User: A leucine on one of the target's strands touches both a strand and a helix of the starting minibinder. The target is an S24 family peptidase from Lachnospiraceae, possibly just one domain of it.

Target: MNKIIQIQEVLEEKRQVYLPNTLLYSKGDFLMDIQGHGMEPDYPDGSTVIVSQHEKVDIKDTGIFLLNEKLMIKELGENELVCKNNNFENIPLSESDTVICIGKVIGICNKDDIIF

Starting binder: EDVIRTPLNQVFGVPLNDDDDDDDDDSEERRRIRRAIARIMRRLMRAVREGKLDSVIENGRIFFRANSQEDLILLFKLLAELAEAKEARRELRQ

How do the two meet?

Model: That leucine is the target's Leu71, part of a hydrophobic surface. The binder's first strand pairs with the target's Asp33 and Gln35, its second pairs with the target's Glu12, and its second helix lies across the target's Ile7, Val10 and Leu71. All structures and binding effects here are computed, not measured.

User: Is a binder with I4V and N59G expected to bind worse?

Model: No, better. Binder Val4 keeps isoleucine's contacts in the target pocket of Met32, Ile64, Leu71, Met72 and Ile73, and adds Ile34, perhaps because the smaller side chain seats more easily. Loop position 59 has no steady contact either way. Neither edit is tested alone, and both carry forward.

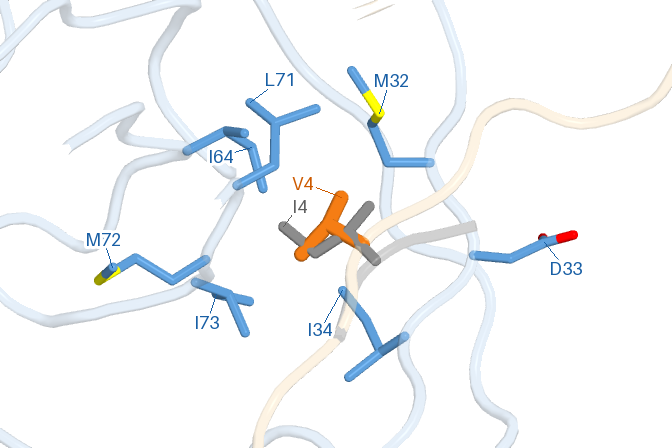
I4V beside the target's Met32, Ile34 and Leu71, with the old side chain gray, the new one orange and target residues blue. In every panel, a dashed line is a polar contact in that particular model; the text goes by what most predictions agree on, which may be fewer bonds.

User: How is predicted binding affected by adding V11I and F76Y?

Model: Very negatively, and no reliable complex emerges, so both are dropped. Binder Val11 touches the target's Lys14, while Phe76 rests on the target's Ile7, Met32, Leu71 and Ile102. Tyrosine's hydroxyl may be costly to bury there, though V11I could contribute.

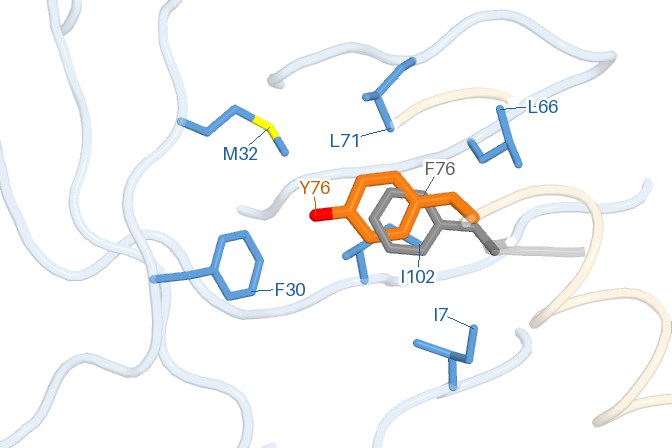
F76Y with the target's Ile7, Met32, Leu71 and Ile102.

User: Do V3E, T6G, P15K and A80G improve the modelled fit?

Model: Yes, predicted binding improves, and this becomes the best design so far. Binder Glu3 keeps the backbone hydrogen bond to the target's Gln35, and Lys15 replaces proline against the target's Glu12, a plausible charge match. Gly6 barely reaches the target, and Gly80 loosens alanine's packing on the target's Ile5 and Ile100. The contacts don't explain the gain.

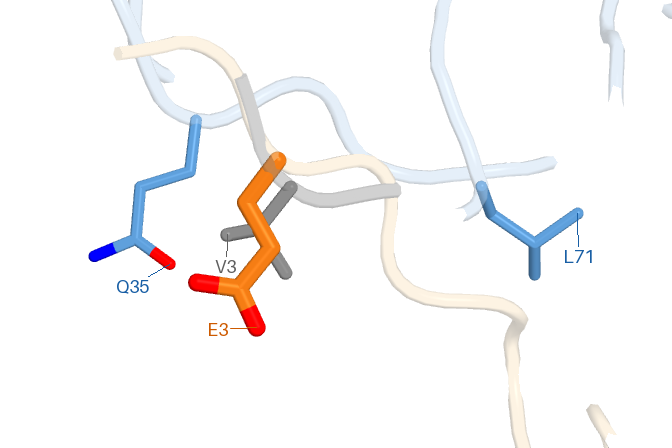
V3E with the target's Gln35 and Leu71.

User: Consider G6N, F12S, G80F and L82I. Do they raise, lower or preserve predicted binding?

Model: They lower it sharply, leaving no dependable pose. Serine gives up the ring that binder Phe12 sets against the target's Leu11 and Phe30, and Phe80 may crowd the target's Ile5 and Ile100. Ile82 also reshapes a contact with the target's Val10, so the blame is hard to assign.

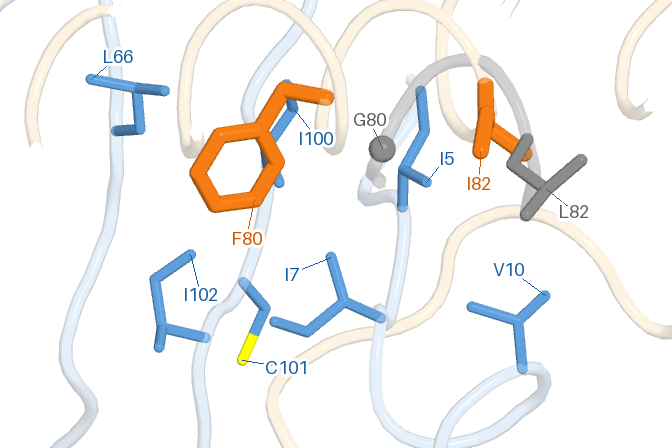
G80F and L82I laid onto the earlier pose, near the target's Ile5, Val10 and Ile100.

User: What is the expected outcome of D2Q and F76L relative to the best design so far?

Model: Likely impaired. Binder Asp2 forms a salt bridge with the target's Lys74 and hydrogen bonds to the backbone of its His37 and Gly38. Neutral glutamine keeps a hydrogen bond only to Lys74. On the helix, Leu76 still touches the target's Leu71 and Ile102 but misses Ile7, and binder Leu79 and Leu82 lose packing too. Either edit could be responsible.

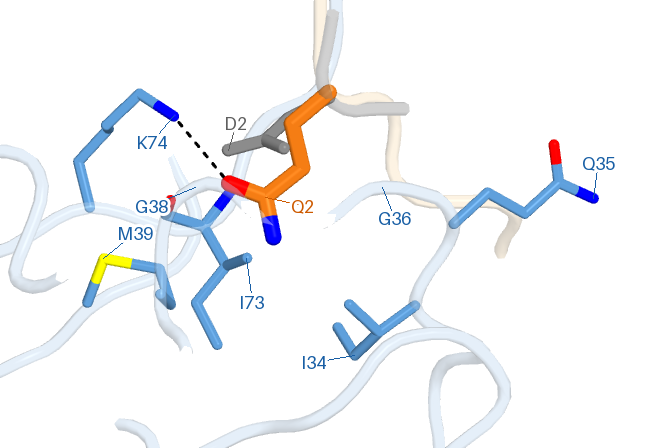
D2Q with the target's Gly36, Gly38 and Lys74.

User: Tell me what P7M and V11E do to predicted affinity.

Model: They lower it greatly, and the model finds no convincing complex. Binder Pro7 lies against the target's Leu31 and Met32, and Val11 against its Lys14 and Gln16. Freeing the loop from proline while adding a charge may disturb it, but that is only an inference.

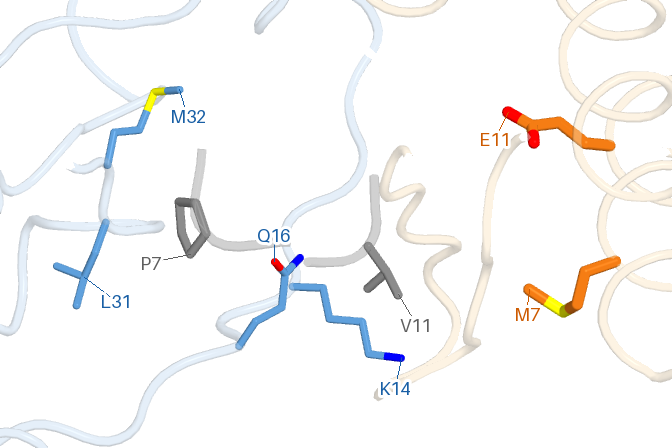
V11E and P7M laid onto the earlier pose, near the target's Lys14, Gln16, Leu31 and Met32.

User: Is the variant with E3I, R5W, Q10P and K15N predicted to bind worse?

Model: Yes, worse. The binder's first strand slips by one residue: Ile3 takes over the hydrophobic pocket, Asp2 pairs with the target's Gln35, and Val4 pairs with its Asp33. Trp5 finds no steady partner, and Asp2 loses its bonds to the target's His37 and Gly38. Binder Pro10 and Asn15 also touch less than their predecessors. A second hydrophobic residue beside Val4 may invite the slip.

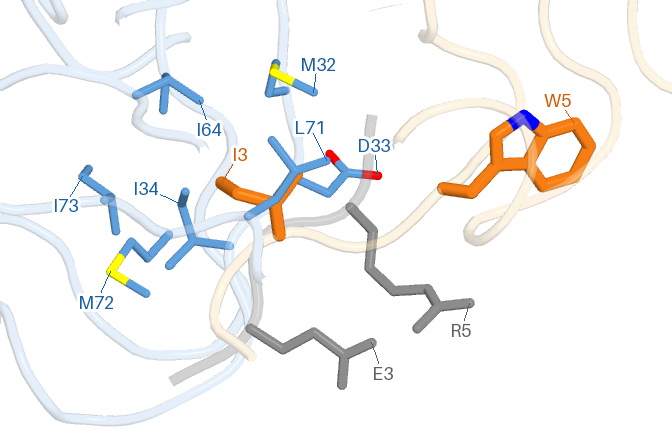
E3I and R5W with the target's Met32, Asp33, Ile64 and Leu71.

User: How is computed binding affected by P7L, G13R, R61N and F63A?

Model: It isn't, really, so the best design so far stands. Binder Arg13 keeps the backbone pairing with the target's Glu12, and Asn61 trades a salt bridge with that residue for a hydrogen bond. Leu7 keeps only the target's Leu31, and Ala63 loses its Lys14. New contacts from binder Lys15 to the target's Val10 and Leu11 may compensate.

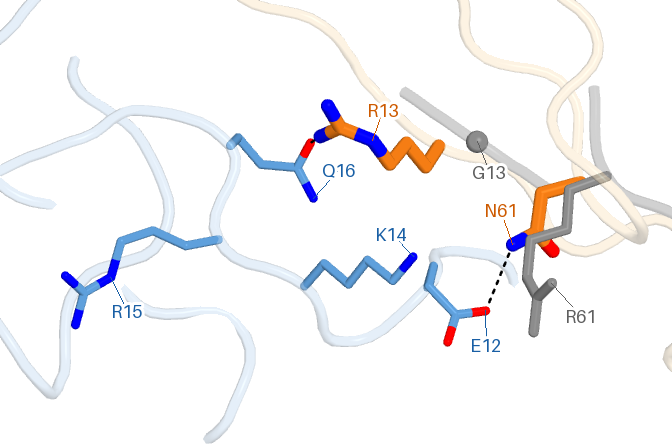
G13R and R61N with the target's Glu12 and Lys14.

User: Do E3R, F12V, F76K and L82F improve the modelled fit?

Model: No, predicted binding worsens drastically, with no trustworthy pose. Binder Lys76 would bring a charge among the target's Ile7, Leu71 and Ile102, and Val12 offers its Leu11 and Phe30 less surface. Both are plausible causes, though the charge reversal at position 3 and added bulk at 82 may matter too.

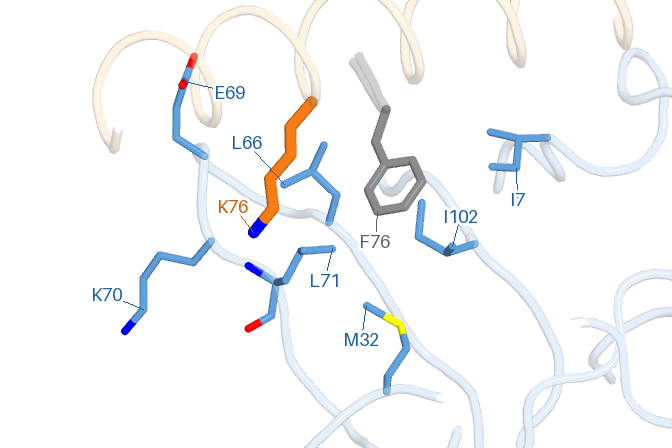
F76K laid onto the earlier pose, near the target's Ile7, Leu71 and Ile102.

User: Consider V4I and G80A, which restore two starting residues. Do they raise, lower or preserve predicted binding?

Model: They lower it. Binder Ala80 regains packing on the target's Ile5 and Ile100, but Ile4 leaves the pocket and only brushes the target's Asp33, Ile34 and Gln35, losing valine's backbone bond to Leu71. Isoleucine occupies that pocket in the starting design, so its fit seems to depend on the surrounding sequence.

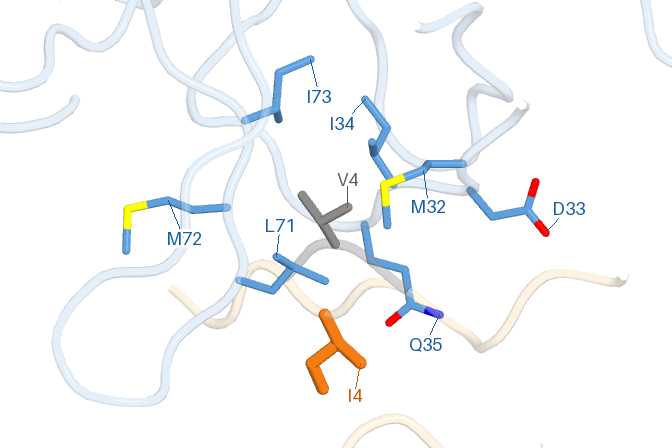
V4I with the target's Met32, Ile34, Leu71 and Ile73.

User: What is the expected outcome of K15R and G80Q against the best design so far?

Model: Likely much impaired, with no credible complex. Binder Arg15 conserves the charge beside the target's Glu12. Gln80 is the stronger suspect, since it puts a long polar side chain where glycine skims the target's Ile5, Ile7 and Ile100.

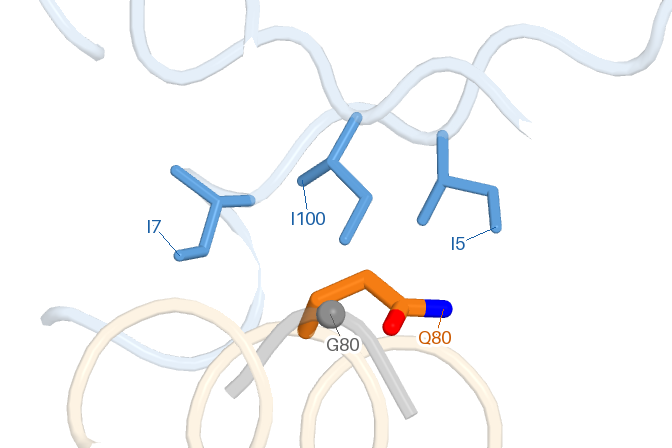
G80Q with the target's Ile5, Ile7 and Ile100.

User: Tell me what F12I and E58L do to predicted affinity.

Model: They lower it steeply, and the placement becomes uncertain. Binder Glu58 only grazes the target's Lys14, whereas Phe12 sits against its Leu11 and Phe30. Branched isoleucine may be a poor substitute for a flat ring, although E58L could affect the binder's own fold.

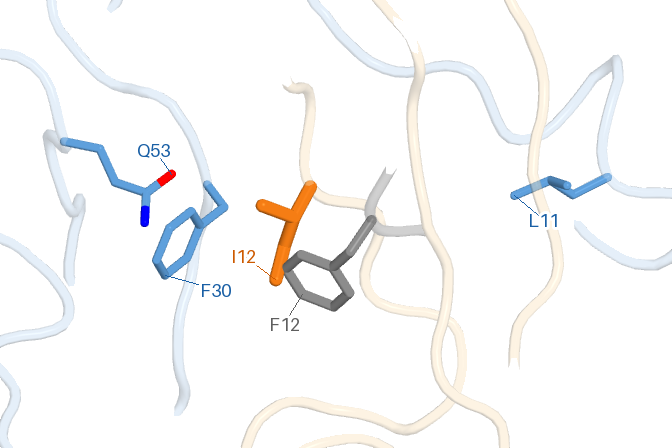
F12I with the target's Leu11 and Phe30.

User: Is the variant with D2Y, F63L, K77M and E84L expected to bind worse?

Model: Yes, far worse, with no reliable pose. It removes the binder's salt bridges from Asp2 to the target's Lys74 and from Lys77 to its Glu69. It also neutralizes Glu84 beside the target's Lys3 and changes the side chain against its Lys14. Losing so much charge complementarity may be the cause.

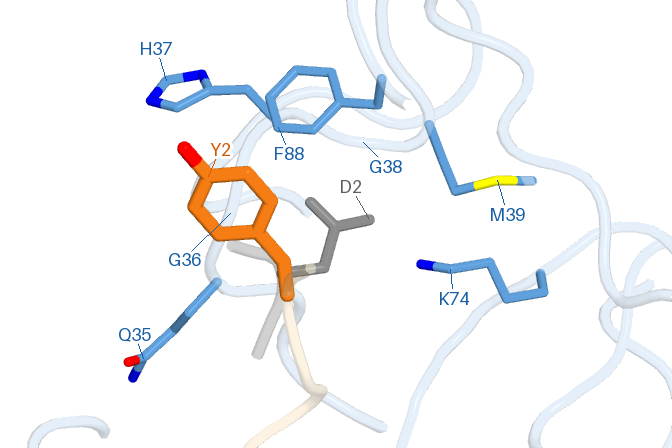
D2Y with the target's His37, Gly38 and Lys74.

User: How is predicted binding affected by E3L, G13R, I73R and R90H?

Model: Very negatively, and no clear complex forms in the model. G13R is tolerated in an earlier combination, which points toward the others. Binder Arg73 replaces hydrophobic packing on the target's Leu66 and Leu71, His90 probably gives up the salt bridge to its Glu9, and Leu3 might encourage strand slippage.

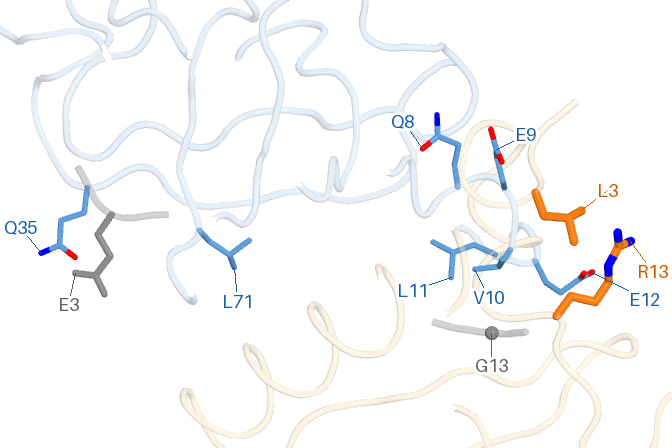
G13R and E3L laid onto the earlier pose, near the target's Glu12, Gln35 and Leu71.

User: Do D2Q, G13M, I73M and F76S improve the modelled fit?

Model: No, predicted binding falls a long way and the pose is unresolved. Binder Ser76 is probably too small and polar to cover the target's Ile7, Leu71 and Ile102. Met73 alters the neighboring packing, and Gln2 again removes a charge. Position 13 pairs through its backbone, so methionine is a less obvious suspect.

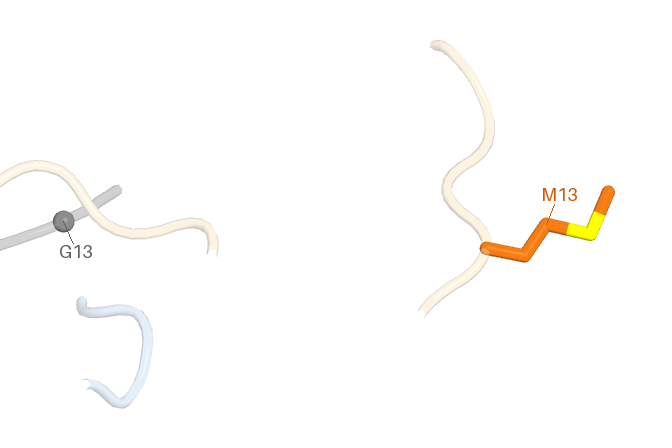
G13M laid onto the earlier pose, with no target residue near enough to draw.

User: Consider F12L and Q69E. Do they raise, lower or preserve predicted binding?

Model: They lower it severely, with no dependable complex. Even leucine may not replace the binder's ring against the target's Leu11 and Phe30. However, binder Gln69 grazes the target's Leu71, and a new charge there could also hurt.

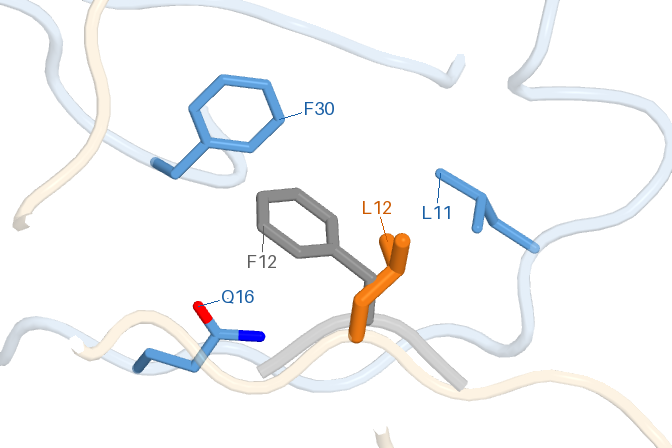
F12L laid onto the earlier pose, near the target's Leu11 and Phe30.

User: What is the expected outcome of E1Q and P7D relative to the best design so far?

Model: Likely improved, and both carry forward. Binder Gln1, like glutamate, only brushes the target. Asp7 gives up proline's packing, just grazing the target's Leu31. Elsewhere, binder Val56 gains the target's Leu19 and Phe63 its Val17, while binder Val11 leaves Lys14 and Gln16. The benefit may come from this resettling, and proline is evidently dispensable.

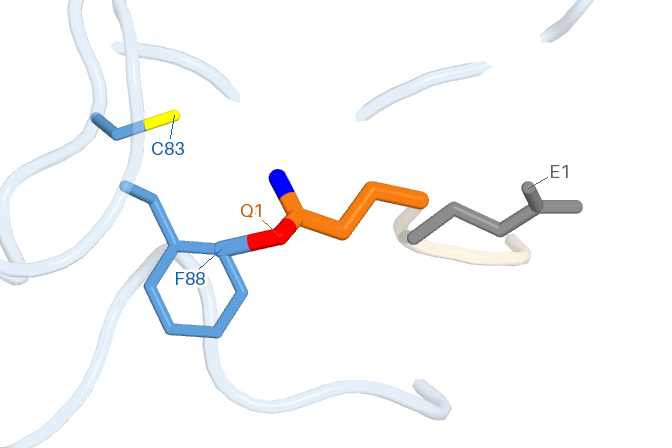
E1Q with the target's Cys83 and Phe88.

User: Tell me what E3S, F76R, E84K and R90A do to predicted affinity.

Model: They lower it heavily, leaving no convincing pose. Binder Arg76 would put a charge on the hydrophobic surface around the target's Leu71. Lys84 turns a salt bridge with the target's Lys3 into likely repulsion, and Ala90 removes the one with its Glu9. Ser3 could still pair through its backbone.

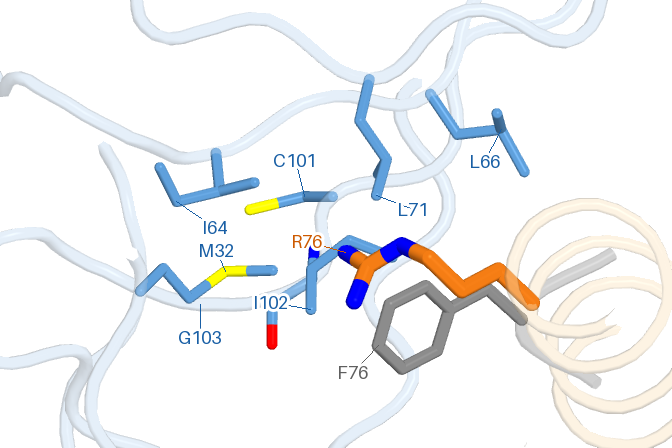
F76R laid onto the earlier pose, near the target's Met32, Leu71 and Ile102.

User: Is the variant with E58R and L82M predicted to bind worse?

Model: Yes, far worse, with no trustworthy complex. Binder Glu58 barely reaches the target's Gln16, and Leu82 rests on its Val10. The charge reversal or the more flexible methionine could be responsible, but these modest contacts don't explain so large a drop.

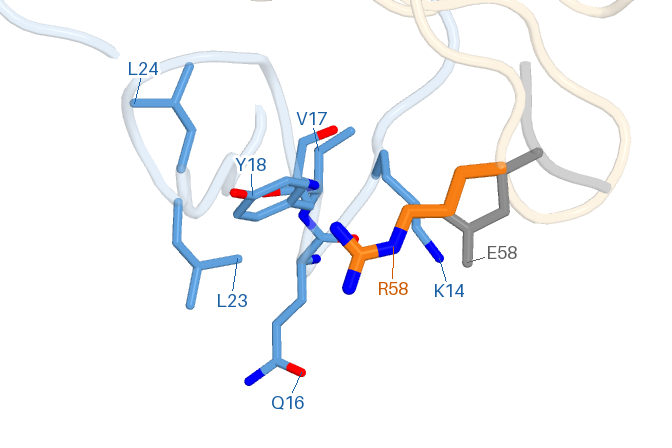
E58R laid onto the earlier pose, near the target's Lys14 and Gln16.

User: Which design comes out best overall, and what does this target want?

Model: The design combining E1Q, V3E, I4V, T6G, P7D, P15K, N59G and A80G is predicted to bind far better than the start, with a confidently modelled interface.

Final binder: QDEVRGDLNQVFGVKLNDDDDDDDDDSEERRRIRRAIARIMRRLMRAVREGKLDSVIEGGRIFFRANSQEDLILLFKLLGELAEAKEARRELRQ

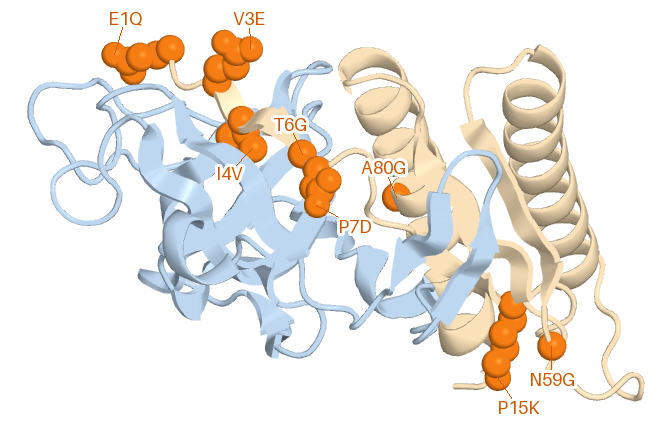
The whole final complex, with the target pale blue, the binder pale orange and side chains that differ from the start as orange spheres.

The predictions favor a first strand held in register, with binder positions 3 and 5 paired to the target's Gln35 and Asp33 and valine at 4 in the pocket beside Leu71. They favor phenylalanine at binder position 12, against the target's Leu11 and Phe30, and at 76, against its Ile7, Met32, Leu71 and Ile102. Every design replacing either ring fares worse, though always with other edits present. Binder Ile73, Leu79 and Leu82 extend this hydrophobic face, and position 80 seems to need a very small residue.

Around the edge, the predictions favor keeping binder Asp2, Lys77, Glu84 and Arg90 opposite the target's Lys74, Glu69, Lys3 and Glu9. Positions 7, 13, 61 and 63 appear more forgiving. The changes to avoid are polar or charged side chains at 73 and 76, bulk at 80, loss of those charge pairs, and a hydrophobic residue at 3 that could compete with Val4 for the pocket.